# Substitutions in a nanobody against an imine deaminase family protein

Our target is a reactive intermediate/imine deaminase family protein from Burkholderiales.

Target sequence: MKFIQTDKAPLPGGHYSQAVVAGGFIFVAGQLPFDAARPGHLAEGVGAQAMQALENVRHVLEAAGASMQHIVNATIFVTDMAHWPEVNRVYAQALKEHRPARTVAVSSQLHYGALVEVQVTAVLAAD

Starting nanobody, numbered sequentially rather than by an antibody scheme: QVQLVESGGGLVQPGRSLRLSCAASGYDISDYIMAWYRQAPGKQRELVASISKDGSAYYADSVKGRFTISRDNGKNTVYLQMNSLKPEDTAVYYCNVAMSNYWGQGTQVTVSS

Predicted structure:
Amino acid sequence: MKFIQTDKAPLPGGHYSQAVVAGGFIFVAGQLPFDAARPGHLAEGVGAQAMQALENVRHVLEAAGASMQHIVNATIFVTDMAHWPEVNRVYAQALKEHRPARTVAVSSQLHYGALVEVQVTAVLAAD
Amino acid sequence: QVQLVESGGGLVQPGRSLRLSCAASGYDISDYIMAWYRQAPGKQRELVASISKDGSAYYADSVKGRFTISRDNGKNTVYLQMNSLKPEDTAVYYCNVAMSNYWGQGTQVTVSS
């Protein structure tokens, strides 16, 4: 298996990798809305956070040799379902016509006071 | 160069209080989330508390109601007030710029009778 790290996404804050490649799949760790170019900066507002989290996902996938179009499953955590309409708009813009399997869940809180976190699984190539 | 220096640790009896300080230099913390982590012997480092630029705080469940994180941007310093200390709070406490490689060297807190 291959462990992915890129300077274009936030460095892991704990005992995990940004992504793991195994069995033809890419398992991307949950991305918080931090900007790697501004350590410690959390994007302001739920829409901006969704954009940043998805951008982090994209950077990690690119480091693994894949793109957003290779996502097969997305899990989106929000701290309040009231955030979901805006998060969904941003998500749809990021994925365009691509429609992976999706779960949306409410978490009572996310680390550092984040409002949204995005975890994805992708495939490197068609079988 | 960025430096984070923790202080205020020590040996205390259960139920007592300590106040940790994290002085930053080479980095203006005013716009960033600052965090306290701790690592007990043989355990993984864990997030204890974080504070956003506007003063909003996150706390791990194990410390809610007992610990308070605060910041003084004028002094470029973050604090952790630790009340009602328990033996389980024994650890090295680290200051960190959230989601970054900027870590302090740590300060030891030991809670024992």

Every structure and binding effect here is a computed prediction, and nothing has been measured.

## Trial 1: Ser50→Ile

We begin in the nanobody's CDR2 with Ser50→Ile, and predicted affinity is lower. A small hydroxyl side chain becomes a larger, branched hydrocarbon, but neither design can be placed reliably on the target, so contacts cannot tell us why that hurts. The starting design remains our reference, the best design so far.

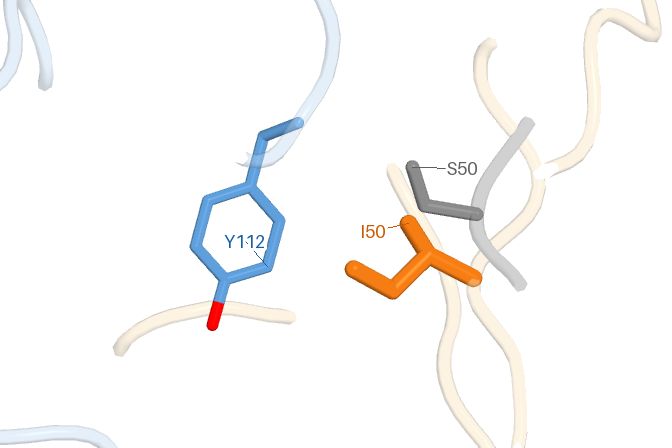
Ser50→Ile beside target Tyr112, with the old side chain gray, the new one orange and target residues blue, as in all the close-ups. Only one of the repeated predictions is pictured each time, with dashes for its possible hydrogen bonds; the text follows the consensus of the predictions, so the two can differ.

## Trial 2: Tyr32→Arg

In CDR1, Tyr32→Arg is predicted to strengthen binding, and it gives us a new reference. We now have a credible binding arrangement, with Arg32 resting against target Gly40. It also lies near target Arg38, where like charges should repel, so the gain may come despite its charge. We have no reliable tyrosine contacts for comparison.

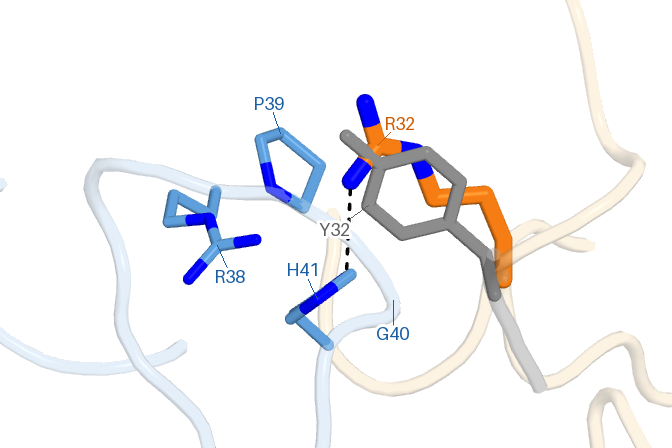
Tyr32→Arg with target Arg38, Pro39, Gly40 and His41.

## Trial 3: Asp31→Thr and Lys53→Gln

Next come Asp31→Thr in CDR1 and Lys53→Gln in CDR2, which together lower predicted affinity. In the reference, Asp31 has no steady partner, while Lys53 forms a salt bridge with target Glu44. After the substitutions, the nanobody's placement is uncertain again. Losing the charge pair is a plausible cause, though we cannot separate the two changes.

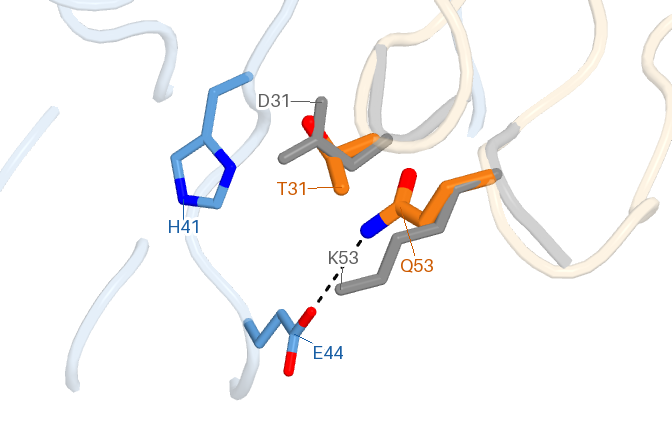
Lys53→Gln and Asp31→Thr with target His41 and Glu44.

## Trial 4: Ile33→Val and Ser56→Gly

With Ile33→Val in CDR1 and Ser56→Gly in CDR2, predicted affinity is higher, and we carry both forward. Valine, like isoleucine, sits against target Phe34, Leu42 and Tyr112 and makes a backbone hydrogen bond to target Gly40. Position 56 has no steady contact either way.

The new contacts are elsewhere: binder Tyr27, Arg32 and Met99 gain packing against target Pro39, His41 and Leu32, respectively. Perhaps the loops settle closer, but either substitution could be responsible.

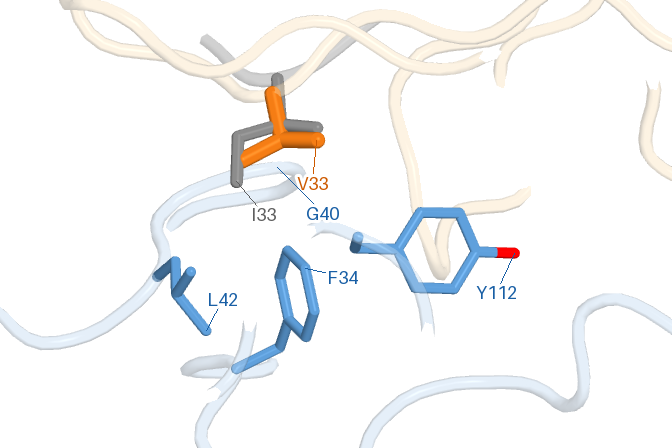
Ile33→Val with target Phe34, Gly40, Leu42 and Tyr112.

## Trial 5: Tyr27→Trp and Ser100→Lys

Pairing Tyr27→Trp in CDR1 with Ser100→Lys in CDR3 is predicted to weaken binding. Both positions still touch target Pro39, but tryptophan loses tyrosine's hydrogen bond to that proline's backbone. Binder Tyr37, Met99 and Tyr102 also lose packing against target Gly13, Leu32 and Pro39, respectively. One or both of the larger side chains may disturb the fit, and we keep neither.

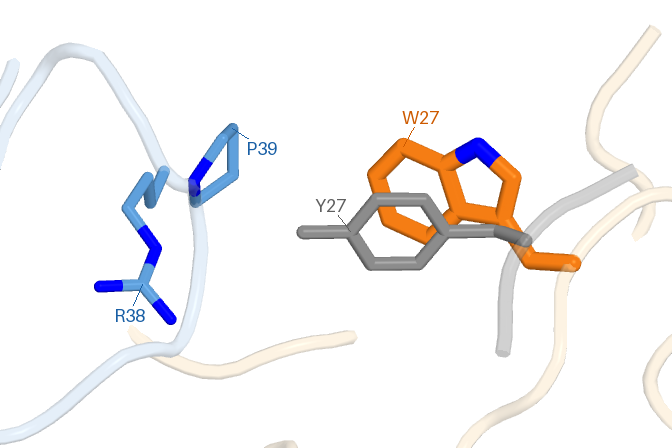
Tyr27→Trp beside target Arg38 and Pro39.

## Trial 6: Val33→Thr

Back in CDR1, Val33→Thr leaves predicted affinity about the same, so the reference stands. Threonine resembles valine with a hydroxyl in place of one methyl. It keeps the contacts with target Phe34, Gly40 and Tyr112 but loses Leu42. Binder Tyr27 and Arg32 give up some packing, while binder Tyr58 gains contact with target Tyr112, which may compensate.

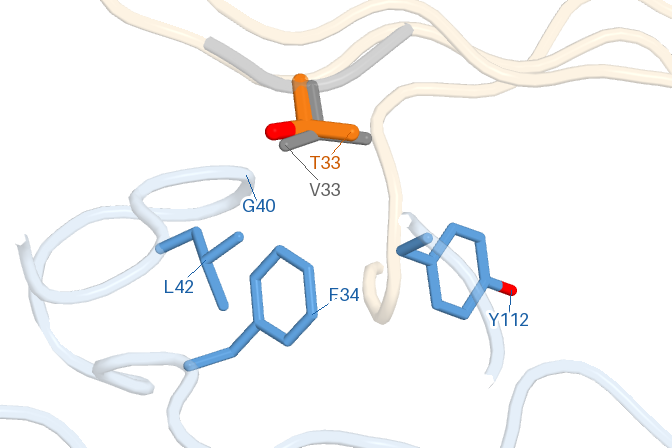
Val33→Thr with target Phe34, Gly40, Leu42 and Tyr112.

## Trial 7: Val33→Trp

What about a much larger residue here? Val33→Trp also leaves predicted binding essentially unchanged, and valine stays. Tryptophan keeps valine's partners and adds target Gly113, while binder Arg45 gains a hydrogen bond to the backbone of target Gly13. However, binder Tyr58 loses target Gln109 and His111, and binder Met99 loses target Leu32. The site seems to accept bulk without rewarding it.

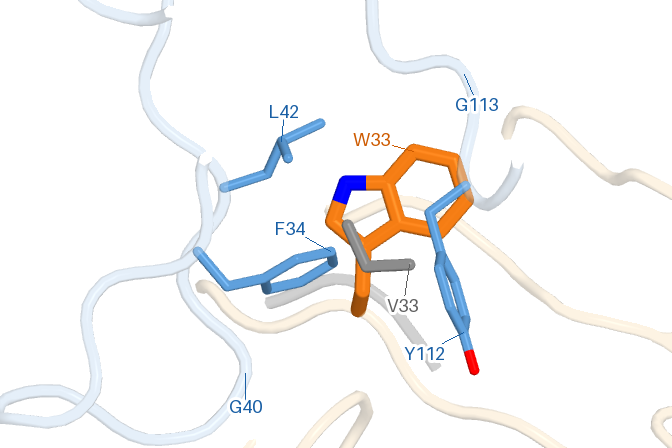
Val33→Trp with target Phe34, Gly40, Leu42, Tyr112 and Gly113.

## Trial 8: Met99→Gly

Turning to CDR3, Met99→Gly lowers predicted affinity and is set aside. Methionine's flexible, nonpolar side chain lies against target Pro10, Leu32, Phe34 and Tyr112. Glycine offers only a backbone hydrogen bond with target Leu11. Binder Arg45 gains a hydrogen bond, but binder Tyr27 and Arg32 lose packing. The likeliest cost is leaving that hydrophobic patch uncovered.

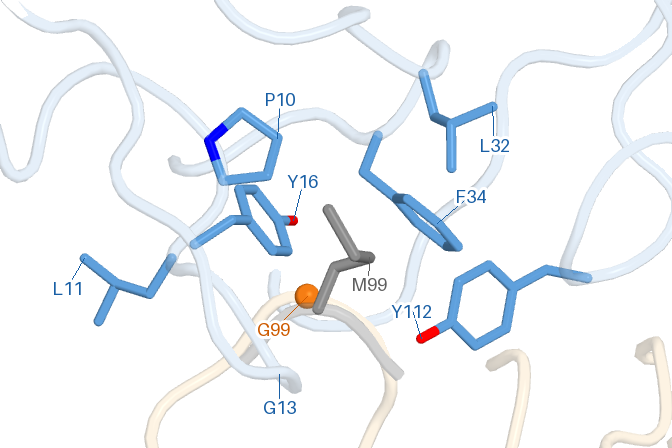
Met99→Gly with target residues including Pro10, Leu11, Leu32, Phe34 and Tyr112.

## Trial 9: Tyr58→Asn

For Tyr58→Asn in CDR2, predicted affinity is higher, and this becomes the reference. The tyrosine lies against target Gln109 and His111, whereas asparagine only grazes target Gln109, Tyr112 and Gly113. A smaller polar residue may be easier to accommodate beside this loop, but the contacts themselves do not explain the gain.

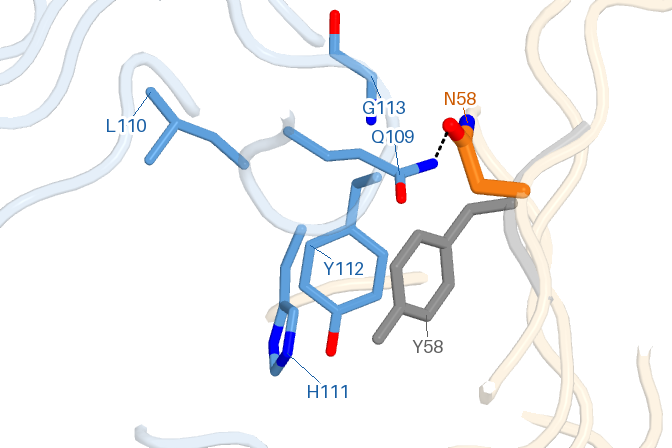
Tyr58→Asn beside the target loop from Gln109 to Gly113.

## Trial 10: Ala98→Glu

Ala98→Glu, in CDR3, is predicted to weaken binding greatly, so alanine stays. Ala98 nestles against target Phe34 and Tyr112, and its backbone hydrogen bonds to that of target Gly40. With glutamate, no dependable binding arrangement emerges. A longer, charged side chain is probably costly to bury against those aromatic rings.

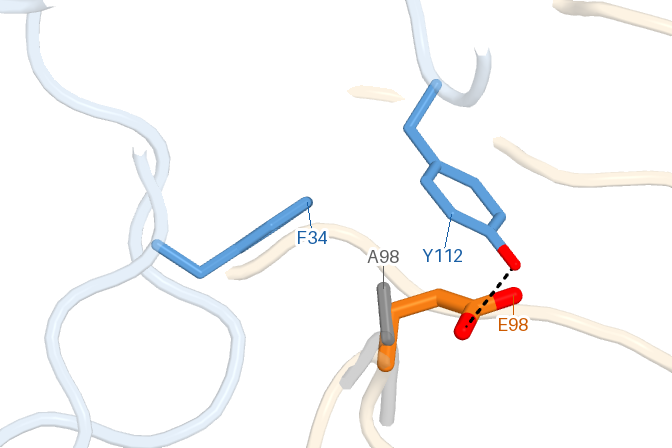
Ala98→Glu with target Phe34 and Tyr112.

## Trial 11: Ala98→Lys

Now take the opposite charge: with Ala98→Lys, predicted affinity is again far lower than the reference's. Lysine keeps the backbone bond to target Gly40 and both touches and hydrogen bonds to target Tyr112, but loses Phe34. Binder Tyr37 loses its own hydrogen bond to Tyr112, and binder Val33 and Leu47 lose target Leu42 and His111, respectively. Since both charges fare badly, we infer that this position suits something small and nonpolar.

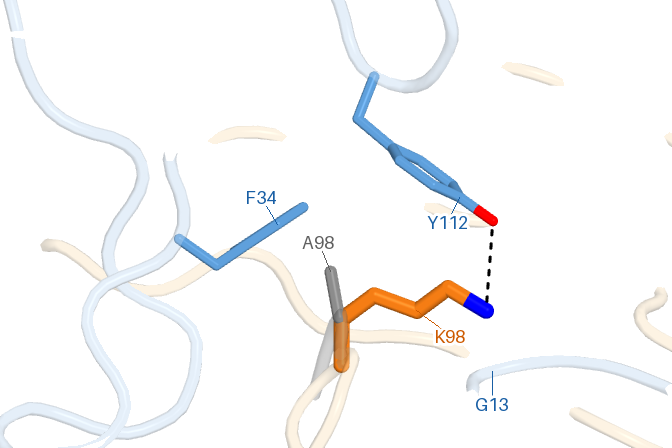
Ala98→Lys with target Gly13, Phe34 and Tyr112.

## Trial 12: Val33→Trp and Met99→Gly

Combining Val33→Trp in CDR1 with Met99→Gly in CDR3 sharply lowers predicted affinity, and the reference holds. Tryptophan merely keeps valine's partners. Glycine retains the backbone bond to target Leu11 but gives up all of methionine's packing. Binder Arg45 and Trp103 gain contacts with target Gly13, while binder Arg32 loses target His41. Extra bulk at position 33 apparently cannot replace the methionine.

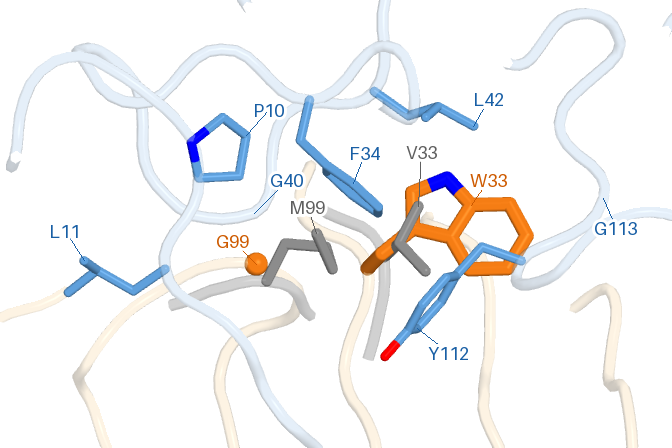
Val33→Trp and Met99→Gly with target residues including Pro10, Leu11, Phe34, Leu42 and Tyr112.

## Trial 13: Tyr27→Gly and Tyr102→Trp

Tyr27→Gly in CDR1 and Tyr102→Trp in CDR3 together make little difference to predicted affinity, and neither is adopted. Glycine loses the hydrogen bond to the backbone of target Pro39, and binder Ser100 also loses contact with that proline. Tryptophan lies against it as Tyr102 does. Either the lost contacts matter little, or the larger ring makes up for them.

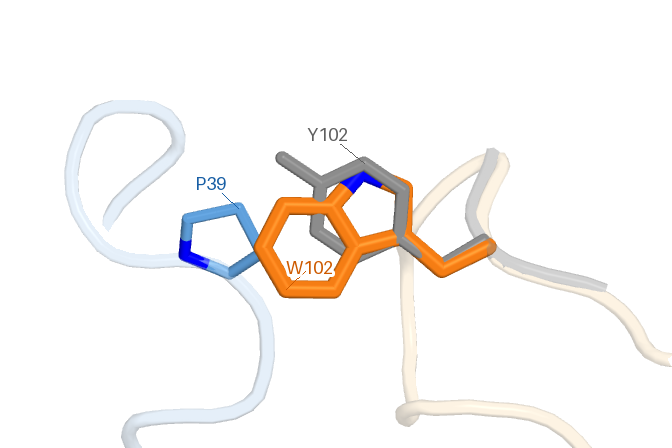
Tyr102→Trp beside target Pro39.

## Trial 14: Asp31→Gly and Ser50→Ala

With Asp31→Gly in CDR1 and Ser50→Ala in CDR2, predicted binding is much weaker, so both are dropped. Position 31 loses a glancing contact with target His41, and binder Arg32 loses that histidine too. Alanine touches target Tyr112 as serine does, and binder Asn58 gains packing there. These modest shifts do not explain so large a fall. A more flexible CDR1 or the missing serine hydroxyl might contribute.

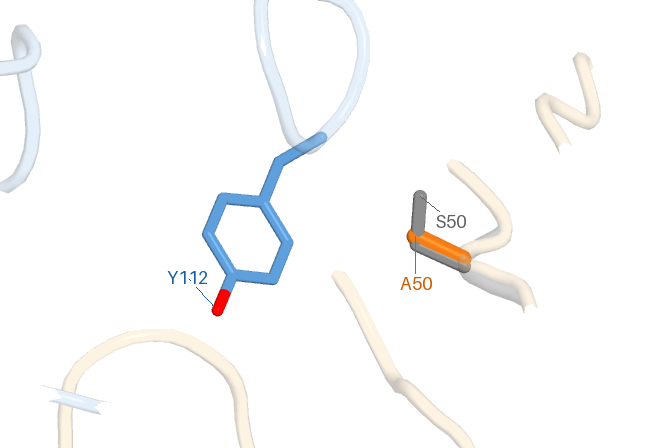
Ser50→Ala beside target Tyr112.

## Trial 15: Ser50→Thr

On its own, Ser50→Thr in CDR2 is predicted to weaken binding, and we keep serine. Both residues touch target Tyr112, so the contacts offer no clear reason. Threonine preserves the hydroxyl but, like the isoleucine tried earlier, branches next to the backbone. There may be little room for that branch.

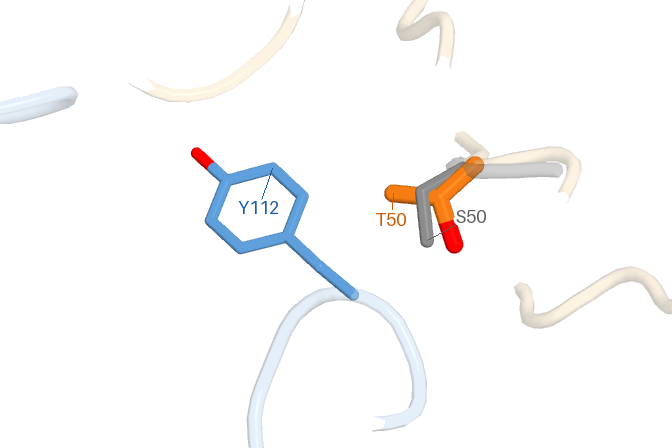
Ser50→Thr beside target Tyr112.

## Trial 16: Arg32→Val

In CDR1, Arg32→Val raises predicted affinity and enters the reference. Valine keeps the packing against target Gly40 and His41, though it gives up arginine's hydrogen bond to the backbone of target Pro39. A compact side chain may suit this spot better than either tyrosine or arginine, and removing a positive charge from the vicinity of target Arg38 could also help.

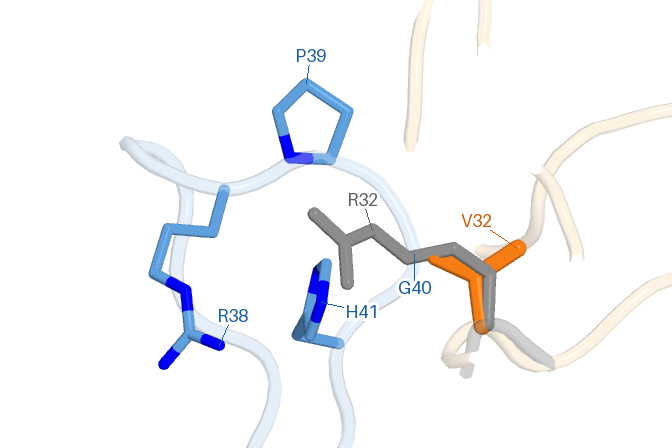
Arg32→Val with target Arg38, Pro39, Gly40 and His41.

## Trial 17: Val33→Ala

Next door, Val33→Ala gives lower predicted affinity and is not kept. Alanine retains target Phe34, Gly40 and Tyr112 but loses Leu42. Recall that threonine loses Leu42 without a predicted penalty, so the wider changes may matter more. Here binder Tyr37 loses its hydrogen bond to target Tyr112, and binder Leu47 loses target His111 and Tyr112. A new hydrogen bond from binder Asn58 to target Gln109 apparently does not compensate.

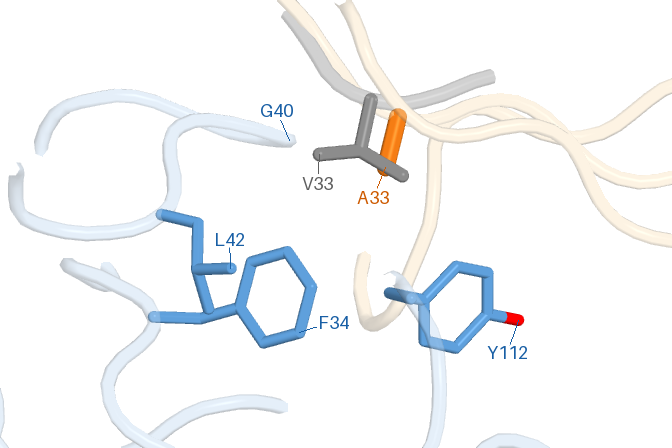
Val33→Ala with target Phe34, Gly40, Leu42 and Tyr112.

## Trial 18: Val33→Tyr and Asn101→Met

Val33→Tyr in CDR1 with Asn101→Met in CDR3 is predicted to weaken binding severely, leaving the reference in place. Tyrosine keeps valine's partners, but methionine only brushes target Leu11, where asparagine makes fuller contact. Binder Met99 loses target Leu32, while binder Arg45 and Trp103 gain contacts with target Gly13. The earlier tolerance of tryptophan at position 33 casts suspicion on position 101, but neither substitution is tested alone.

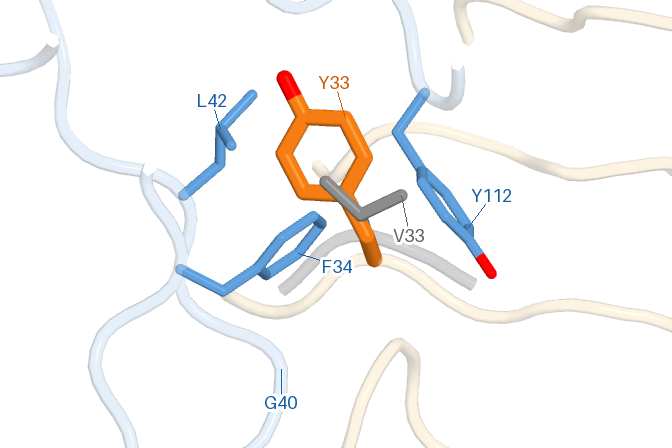
Val33→Tyr with target Phe34, Gly40, Leu42 and Tyr112.

## The resulting design and what the target wants

The best design overall comes from trial 16. It carries Tyr32→Val, Ile33→Val, Ser56→Gly and Tyr58→Asn, with a confidently modelled interface and far higher predicted affinity than the start.

Final sequence: QVQLVESGGGLVQPGRSLRLSCAASGYDISDVVMAWYRQAPGKQRELVASISKDGGANYADSVKGRFTISRDNGKNTVYLQMNSLKPEDTAVYYCNVAMSNYWGQGTQVTVSS

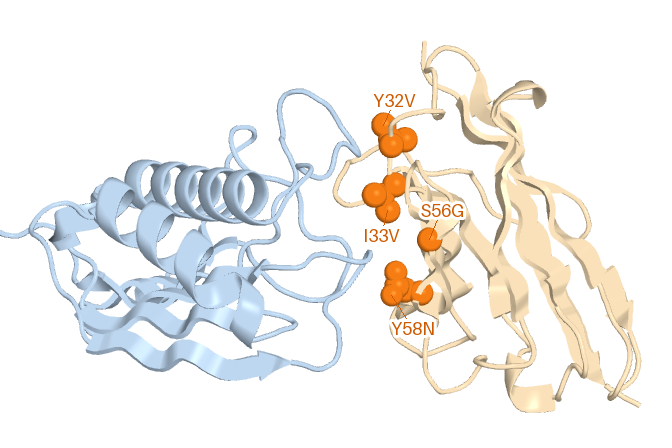
The whole final complex, with the target pale blue, the binder pale orange and side chains that differ from the start as orange spheres.

So what should you take away? The predictions favor a binder that covers the hydrophobic loop surface around target Phe34 and Tyr112. That calls for a small alanine at binder position 98, a long nonpolar methionine at 99 and valine at 33, where threonine and tryptophan do about as well. Binder Ser50 and the framework residues Tyr37 and Leu47 also meet target Tyr112, and serine outperforms both branched replacements.

Around that center, the predictions favor a compact, uncharged residue at binder position 32 and asparagine over tyrosine at 58. Binder Tyr27, Val97, Ser100 and Tyr102 gather around target Pro39. Keeping binder Lys53 opposite target Glu44, and binder Asn101 against target Leu11, also looks favorable, though that evidence comes from paired substitutions. The changes to avoid, by these predictions, are long charged side chains at binder position 98, branching at 50, and trimming 99 to glycine or 33 to alanine.